# Engineering an antibody Fv against a DUF222 domain-containing protein

The target is a DUF222 domain-containing protein, or possibly one domain of it. Its binding site is mostly helical, with a short loop and several leucines set among charged side chains.

Target sequence: MSTQADHGHELAPRPEQTPDALRAALTVVAPGRLSEMQETKDEAFAKALEWQSLSPVRSWALAWARDIEIARRPDLSARHTRAKNNLEHEDADVAREALRELSAVLDEAMKAVHA

Starting Fv: VH: EVQLVESGGGLVQPGGSLRLSCAASGFTLNDGFMNWVRQAPGKGLEWVGEIKIVDSSSTTHYAESVKGRFTISRDDSKNSLYLQMNSLKTEDTAVYYCARENFDYYDPFRGQEYYGPWGQGTTVTVSS VL: DIVMTQTPLSLSVTPGQPASISCKSSQSLVWSSGYSALNWVLQKPGQSPQRLIYEASNRASGVPDRFSGSGSGTDFTLKISRVEAEDVGVYYCMQEKSYPTFGQGTKLEIK

Predicted structure:
Amino acid sequence: MSTQADHGHELAPRPEQTPDALRAALTVVAPGRLSEMQETKDEAFAKALEWQSLSPVRSWALAWARDIEIARRPDLSARHTRAKNNLEHEDADVAREALRELSAVLDEAMKAVHA
Amino acid sequence: EVQLVESGGGLVQPGGSLRLSCAASGFTLNDGFMNWVRQAPGKGLEWVGEIKIVDSSSTTHYAESVKGRFTISRDDSKNSLYLQMNSLKTEDTAVYYCARENFDYYDPFRGQEYYGPWGQGTTVTVSS
Amino acid sequence: DIVMTQTPLSLSVTPGQPASISCKSSQSLVWSSGYSALNWVLQKPGQSPQRLIYEASNRASGVPDRFSGSGSGTDFTLKISRVEAEDVGVYYCMQEKSYPTFGQGTKLEIK
Repeated sequence: MSTQADHGHELAPRPEQTPDALRAALTVVAPGRLSEMQETKDEAFAKALEWQSLSPVRSWALAWARDIEIARRPDLSARHTRAKNNLEHEDADVAREALRELSAVLDEAMKAVHA
Repeated sequence: EVQLVESGGGLVQPGGSLRLSCAASGFTLNDGFMNWVRQAPGKGLEWVGEIKIVDSSSTTHYAESVKGRFTISRDDSKNSLYLQMNSLKTEDTAVYYCARENFDYYDPFRGQEYYGPWGQGTTVTVSS
Repeated sequence: DIVMTQTPLSLSVTPGQPASISCKSSQSLVWSSGYSALNWVLQKPGQSPQRLIYEASNRASGVPDRFSGSGSGTDFTLKISRVEAEDVGVYYCMQEKSYPTFGQGTKLEIK
């Protein structure tokens, strides 16, 4: 009788949706996007101060959590990359199917992080 | 906040030309499909044409009824699309909508939006 | 062209009663991923069209749960469990497996 831990191919655990946890996860899974994360964070926090609301910060955190969910899961990352490449296909029906696959990947990632 | 606004409709004689605009606000025209769809008075919806946008390139496709007469173009500096209509016929009389087919827009308080908006429409009347 | 056929073309419903609209496509709308590229769109009087259902069965954001879609392949159904006055308008099925095509529309009226 075997009780094996899940051998998921995840590159990192799912982070908490705080700025520090998101940055730490992104450093592992997509370090090339760190400057983008900082720029969008600065924008979200500036809006939060201007609007006197945490809404922009929550939106920012959720968007990065979704992207990190894709990047940390090789199954989702592979699907995303394949679909992005197919957007350039000359056959519009292939490009349409690729857009639907991108939507499916985004939706799966969003469902996983939305809590 | 997220919006498509058509403009440029009007009255034109058969054989004339007209250019419609579709301005996007609240999002950038990026990878995906934009469509022109029309609705003749008292009739259903009819697809007119599409533009597929991938980075800086685009490709277009048209309904047989308008092919060769209508041209879709984009202006990234104005975040806008155009529908150039030439050799207009009375059967082209309709309300013209632009619509975003796909959408990657999130709002954590209202949920993920995967489908783009339709504009409010602009009316084209082709009449003698 | 993928031809979309709706039935009925007109529907008169007492408030609080259910309504059902059928849509058939001339070709399968199933992507290789298993999703069906079928949408339901509502055009209320004097308004532009708005999506209700995508991928046959998913409600768009903000659409009440009394709306439900079902079906796969070529046969699809939109159901409204209890019709309300605000549901008046013309309902279209629309496919996006290829360039979009629409059913003829079903006009829903309150009896």

All structures and binding outcomes here come from computation, not from laboratory measurement. Numbering runs sequentially along each chain rather than following an antibody scheme. Binder residues are labelled heavy or light, and unlabelled residues belong to the target.

Initially, heavy F33 rests against A92, A95, R96 and L99, while heavy E50 and heavy E101 form salt bridges with R96. Each round modifies the incumbent, the best design so far.

## Round 1

The heavy chain changes N to A at position 102 and Y to I at 115; the light, W to R at 31 and S to P at 32. This variant is a weaker predicted binder than the incumbent and is dropped.

No reliable pose emerges. Light S32 had hydrogen-bonded to E97 through both backbone and side chain. Proline lacks an amide hydrogen and a hydroxyl, which may contribute to the loss.

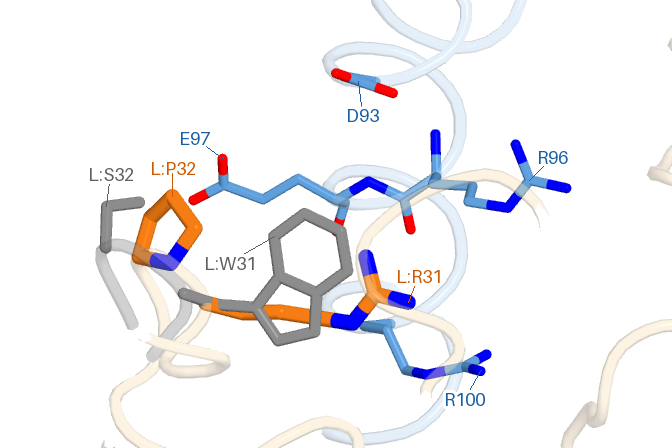
Light W to R at 31 and S to P at 32, overlaid on the earlier pose near D93, E97 and R100, with old side chains gray, new ones orange and target residues blue. Dashes in these pictures mark polar contacts in a single prediction; the discussion ignores those that don't recur across predictions.

## Round 2

The heavy chain changes K to T at position 52; the light, W to F at 31, S to G at 33 and P to E at 100. The prediction classes the set as strongly affinity-reducing.

The variant cannot be placed with confidence. Threonine is probably too short for the hydrogen bonds heavy K52 made to the backbone of L87 and H89, though no change is isolated.

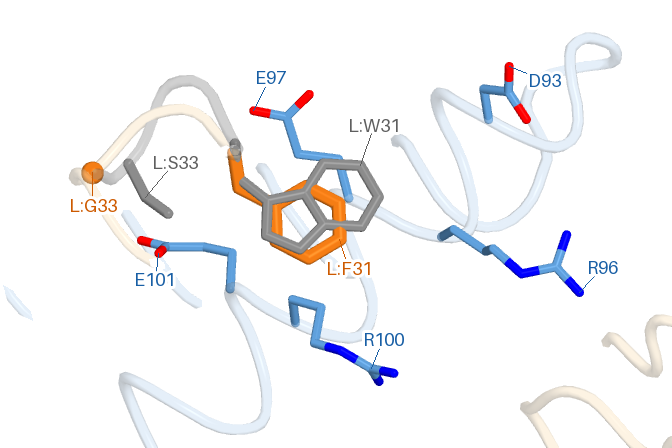
Light W to F at 31 and S to G at 33, overlaid on the earlier pose near E97 and R100.

## Round 3

The heavy chain changes F to Y at position 33 and E to R at 101; the light, W to P at 31 and S to R at 32. As a result, much predicted affinity is lost.

The pose is uncertain, but all four original residues touched the target. Arginine at heavy 101 plausibly turns attraction to R96 into repulsion.

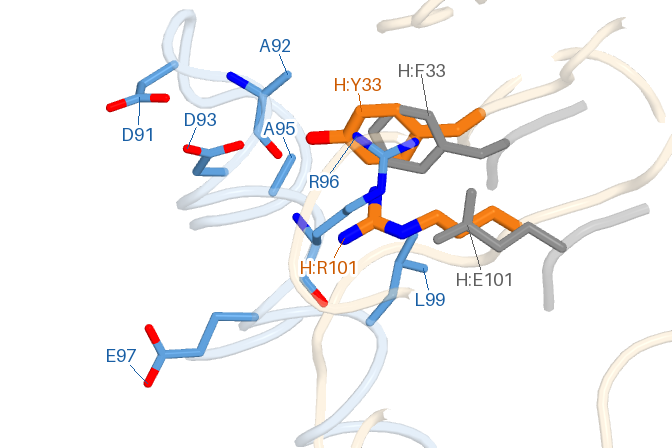
Heavy F to Y at 33 and E to R at 101, overlaid on the earlier pose near A95, R96 and L99.

## Round 4

The heavy chain changes Y to Q at position 106 and Y to I at 114; the light, P to W at 100. Predicted binding is about the same as the incumbent's, so the starting design stays.

The pose shifts. Heavy 106 leaves S59, while heavy D55 pairs with K84 and heavy F103 settles against S103. Gains and losses may cancel.

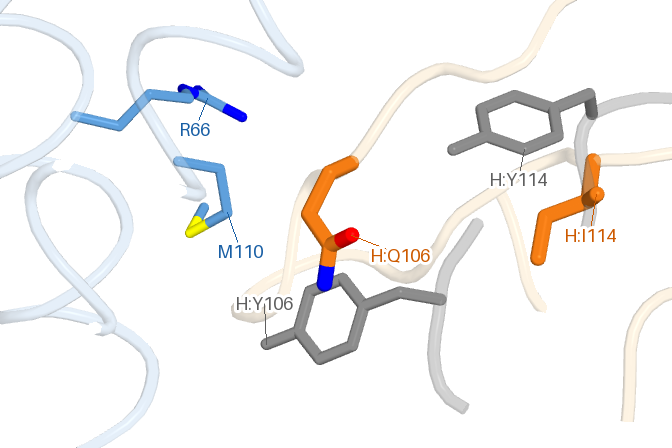
Heavy Y to Q at 106 and Y to I at 114, with R66 and M110.

## Round 5

The light chain changes W to R at position 31. The prediction classes this as affinity-enhancing, and the variant becomes the incumbent.

Tryptophan lay against E97 and R100. Arginine instead forms a salt bridge with D93, hydrogen-bonds to its backbone and lies along R96, apparently outweighing the nearby like charge. Elsewhere, heavy D55 trades its proximity to acidic E88 for a salt bridge with K84. The loss in round 1 therefore probably arose from the accompanying changes.

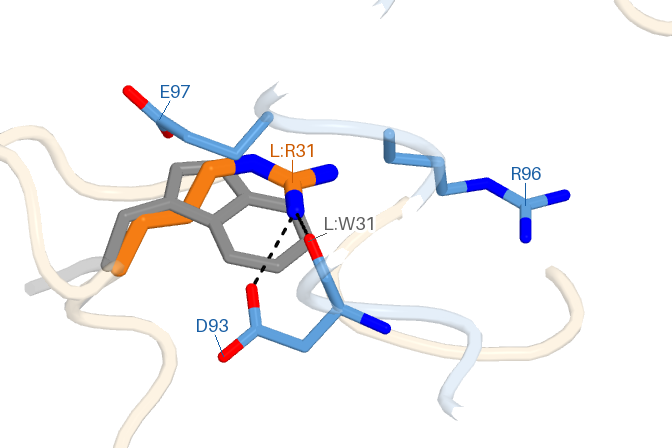
Light W to R at 31, with D93, R96 and E97.

## Round 6

The heavy chain changes Y to F at position 105. Predicted affinity is neither gained nor lost, and tyrosine stays.

Neither ring makes lasting contact with the target here, so the hydroxyl seems to matter little.

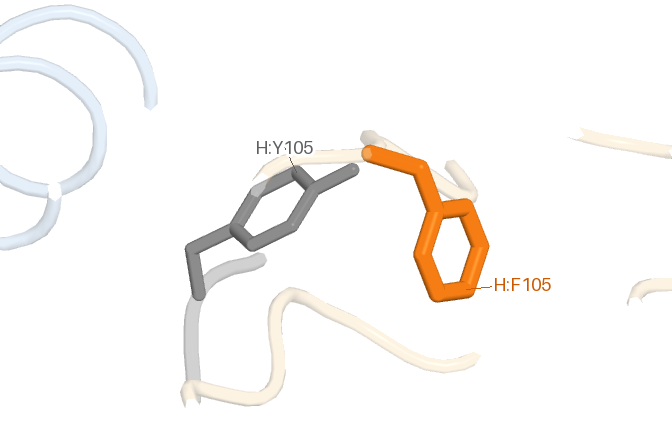
Heavy Y to F at 105, with no target residue close enough to draw.

## Round 7

The heavy chain changes F to D at position 33. This variant is a far weaker predicted binder than the incumbent.

Phenylalanine covered A95, R96 and L99, and with aspartate no dependable pose remains. A short, charged side chain presumably cannot cover this largely nonpolar patch, even with an arginine nearby.

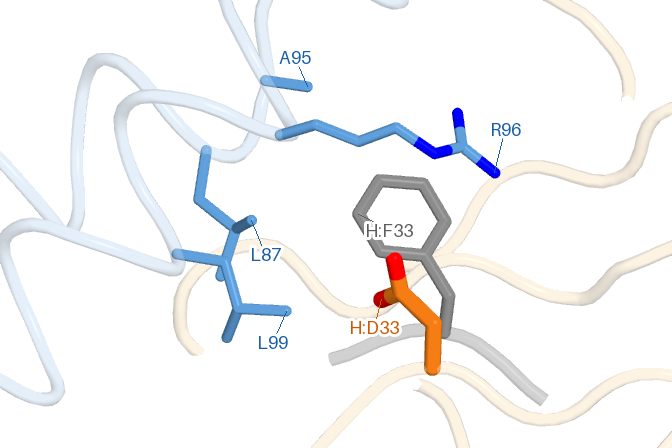
Heavy F to D at 33, overlaid on the earlier pose near L87, A95, R96 and L99.

## Round 8

The heavy chain changes E to D at position 101 and F to W at 103; the light, S to T at 33 and Y to P at 99. The combination is computed to be affinity-reducing.

Heavy D101 keeps the salt bridge with R96 but loses glutamate's packing. Light P99 gives up contact with A92, and light R31 loses its hydrogen bond to the D93 backbone. New packing, including light T33 against E97, apparently fails to compensate.

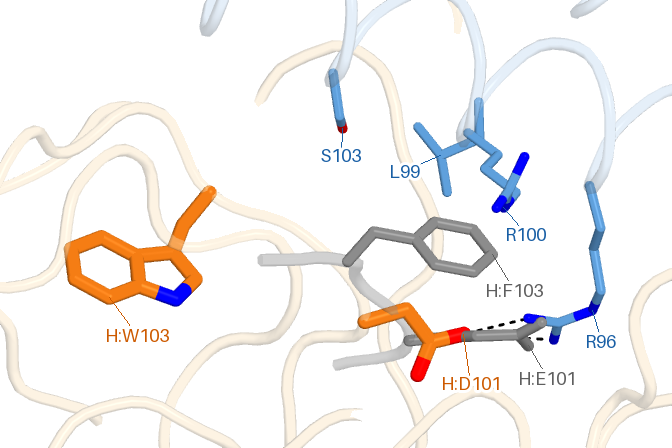
Heavy E to D at 101 and F to W at 103, with R96, L99 and S103.

## Round 9

The heavy chain changes D to E at position 31 and F to W at 33; the light, Y to W at 35 and E to Q at 96. Predicted affinity falls sharply as a result.

Without a trustworthy pose, the cause is uncertain. The bulkier tryptophans may fit poorly where heavy F33 met L99 and light Y35 met R100.

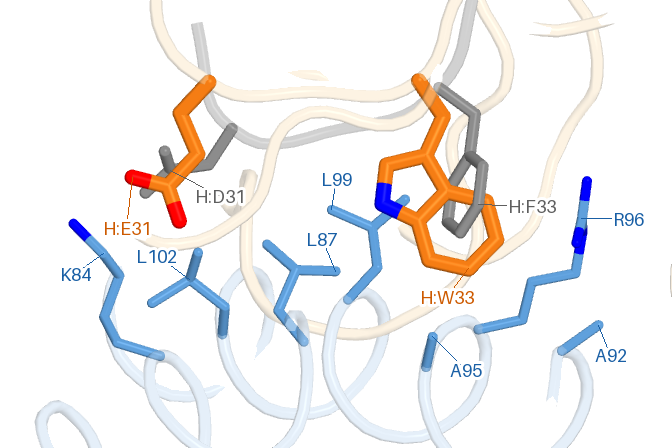
Heavy F to W at 33 and D to E at 31, overlaid on the earlier pose near K84, L87 and L99.

## Round 10

The heavy chain changes D to I at position 31, K to R at 52 and E to W at 101. This variant is a stronger predicted binder and becomes the incumbent.

Heavy I31 gives up a salt bridge with K84 but still touches K84 and L87 and now reaches L102, a suitably nonpolar partner. Heavy R52 preserves the hydrogen bonds to the L87 and H89 backbone. Heavy F33 extends to L87, and heavy S57 and heavy T59 engage E88. Heavy W101 loses the salt bridge with R96, a cost the added contacts may outweigh.

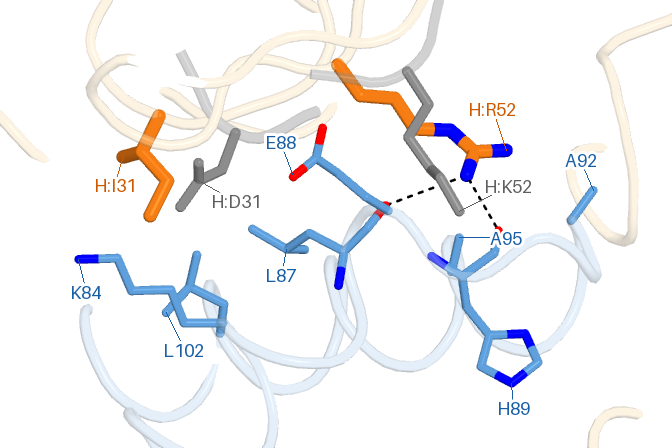
Heavy K to R at 52 and D to I at 31, with K84, L87, H89 and L102.

## Round 11

The heavy chain changes V to S at position 54. The prediction classes this as affinity-reducing.

Valine sat against L87 and E88, whereas serine only grazes them and K84. The smaller, polar side chain probably leaves the leucine less well covered.

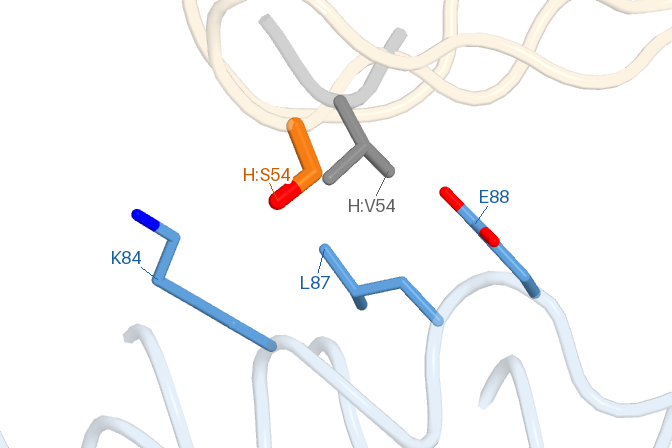
Heavy V to S at 54, with K84, L87 and E88.

## Round 12

The heavy chain changes V to I at position 54 and Y to V at 105; the light, S to Y at 98 and Y to V at 99. Together they cost a great deal of predicted affinity.

Heavy I54 keeps valine's contacts and adds K84, so the damage likely lies elsewhere. Heavy Y105, which in this incumbent reaches R66 and L106, gives way to a valine that holds neither. Light 98 loses its backbone hydrogen bond to R96, and light 99 leaves A92.

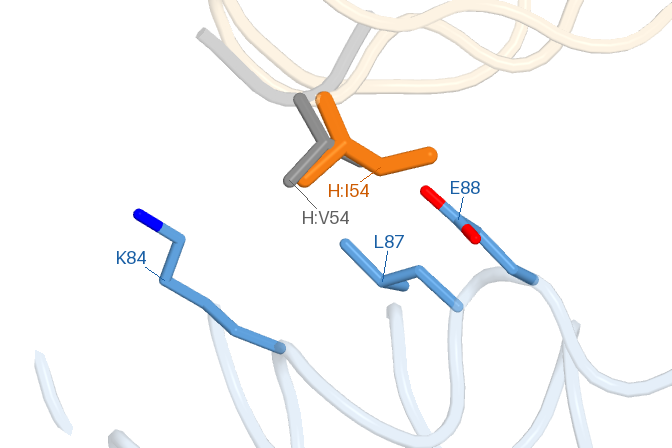
Heavy V to I at 54, with K84, L87 and E88.

## Round 13

The heavy chain changes F to R at positions 33 and 103 and P to A at 108; the light, Y to W at 35. This variant is expected to bind far more weakly than the incumbent.

No convincing pose is found. The two phenylalanines together covered L87, L99, L102 and L106, and burying charges against these leucines is probably costly.

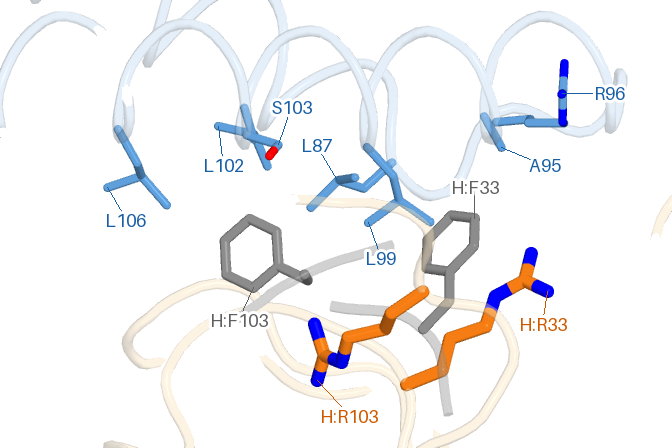
Heavy F to R at 33 and 103, with L87, L99, L102 and L106.

## Round 14

The heavy chain changes E to Y at position 113. The change is computed to be affinity-neutral and is not kept.

Glutamate had no stable partner, while tyrosine leans against D107. That added contact alone appears insufficient.

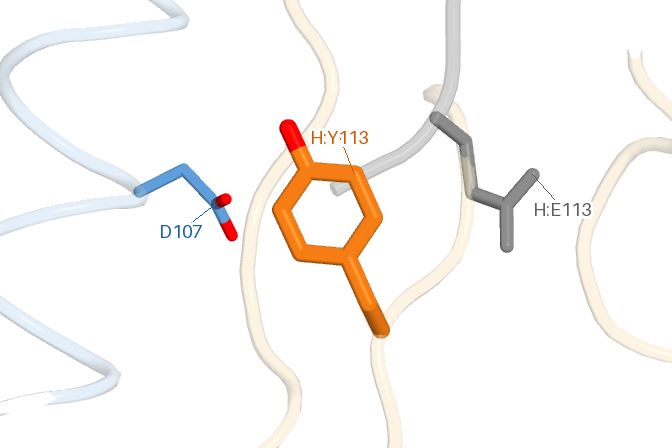
Heavy E to Y at 113, with D107.

## Round 15

The heavy chain changes V to S at position 54, D to S at 55 and F to Y at 103; the light, Y to G at 99. Predicted affinity is lost as a result.

Heavy S55 lacks the salt bridge with K84, heavy Y103 leaves L102 and L106, and light G99 no longer reaches A92. Heavy S54 and heavy Y103 gain hydrogen bonds, seemingly not enough to compensate.

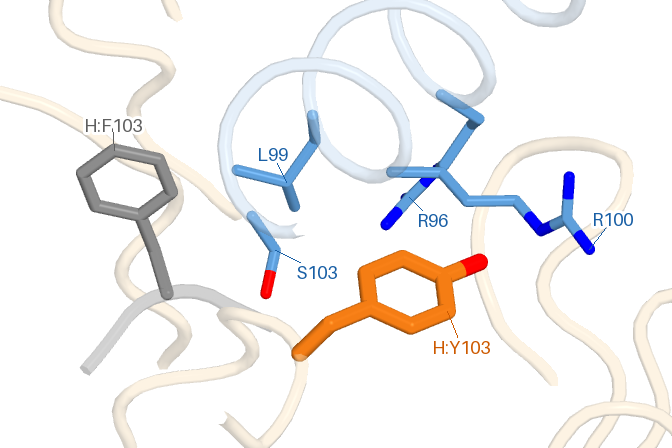
Heavy F to Y at 103, with L99, R100 and S103.

## Round 16

The heavy chain changes F to Y at position 103 and D to Y at 104; the light, E to D at 96. Modelled binding is essentially that of the incumbent, which stays.

Heavy Y103 loses the leucine contacts, while heavy Y104 gains one with S103. Light 96 only brushes R96 either way. The contacts do not explain why the lost packing costs so little.

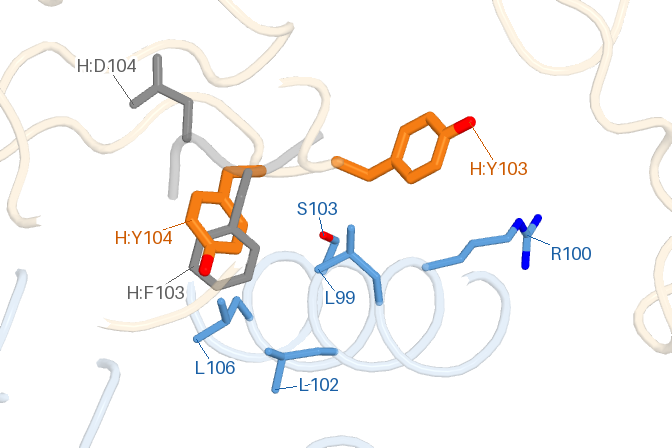
Heavy F to Y at 103 and D to Y at 104, with L99, L102, S103 and L106.

## Round 17

The heavy chain changes S to N at position 58, W to E at 101 and E to Y at 113; the light, Y to N at 35. The prediction classes the set as affinity-enhancing, and it is kept.

Heavy E101 restores the salt bridge with R96 and touches L99, while heavy Y113 both contacts and hydrogen-bonds to D107. Heavy N58 remains peripheral. Light N35 releases R100, and light R31 moves from D93 to lie against R100 despite their like charges. The restored salt bridge plausibly helps, but no single change can take the credit.

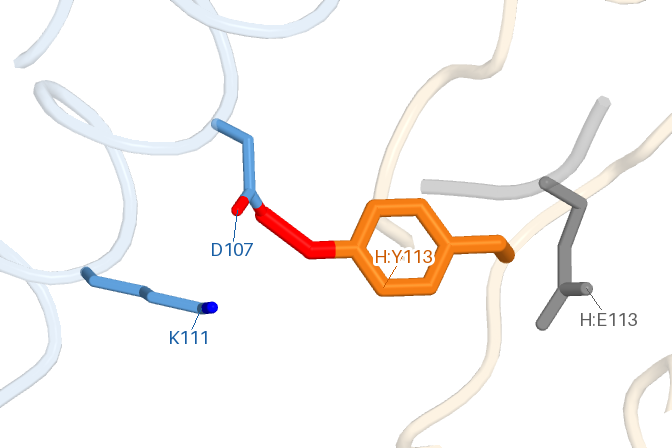
Heavy E to Y at 113, with D107 and K111.

## What the target wants

The round 17 design is the best overall. Its predicted binding is far better than the starting design's, with moderate confidence in the modelled interface. It carries heavy I31, R52, N58 and Y113 and light R31 and N35, with heavy 101 back at glutamate.

Final Fv: VH: EVQLVESGGGLVQPGGSLRLSCAASGFTLNIGFMNWVRQAPGKGLEWVGEIRIVDSSNTTHYAESVKGRFTISRDDSKNSLYLQMNSLKTEDTAVYYCARENFDYYDPFRGQYYYGPWGQGTTVTVSS VL: DIVMTQTPLSLSVTPGQPASISCKSSQSLVRSSGNSALNWVLQKPGQSPQRLIYEASNRASGVPDRFSGSGSGTDFTLKISRVEAEDVGVYYCMQEKSYPTFGQGTKLEIK

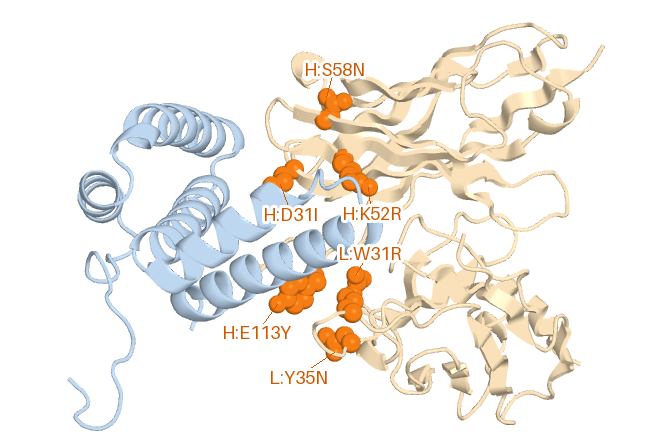
The final complex, with the target pale blue, the binder pale orange and side chains that differ from the start as orange spheres.

The predictions favor nonpolar cover for the target's leucines. Single changes support phenylalanine at heavy 33 and valine at heavy 54. Heavy I31 and heavy F103 extend that cover, although tyrosine at heavy 103 is tolerated in one combination.

Around this patch, they favor polar partners: acidic heavy E50 and heavy E101 for R96, heavy D55 for K84, a long basic side chain at heavy 52 for the backbone of L87 and H89, and light S32 and light S98 for E97 and D93. Arginine is preferred to tryptophan at light 31.

They disfavor charge at heavy 33 and serine at heavy 54. Every variant replacing heavy F33, light S32 or light Y99 is predicted to bind more weakly, though for the light positions that evidence comes only from combined changes.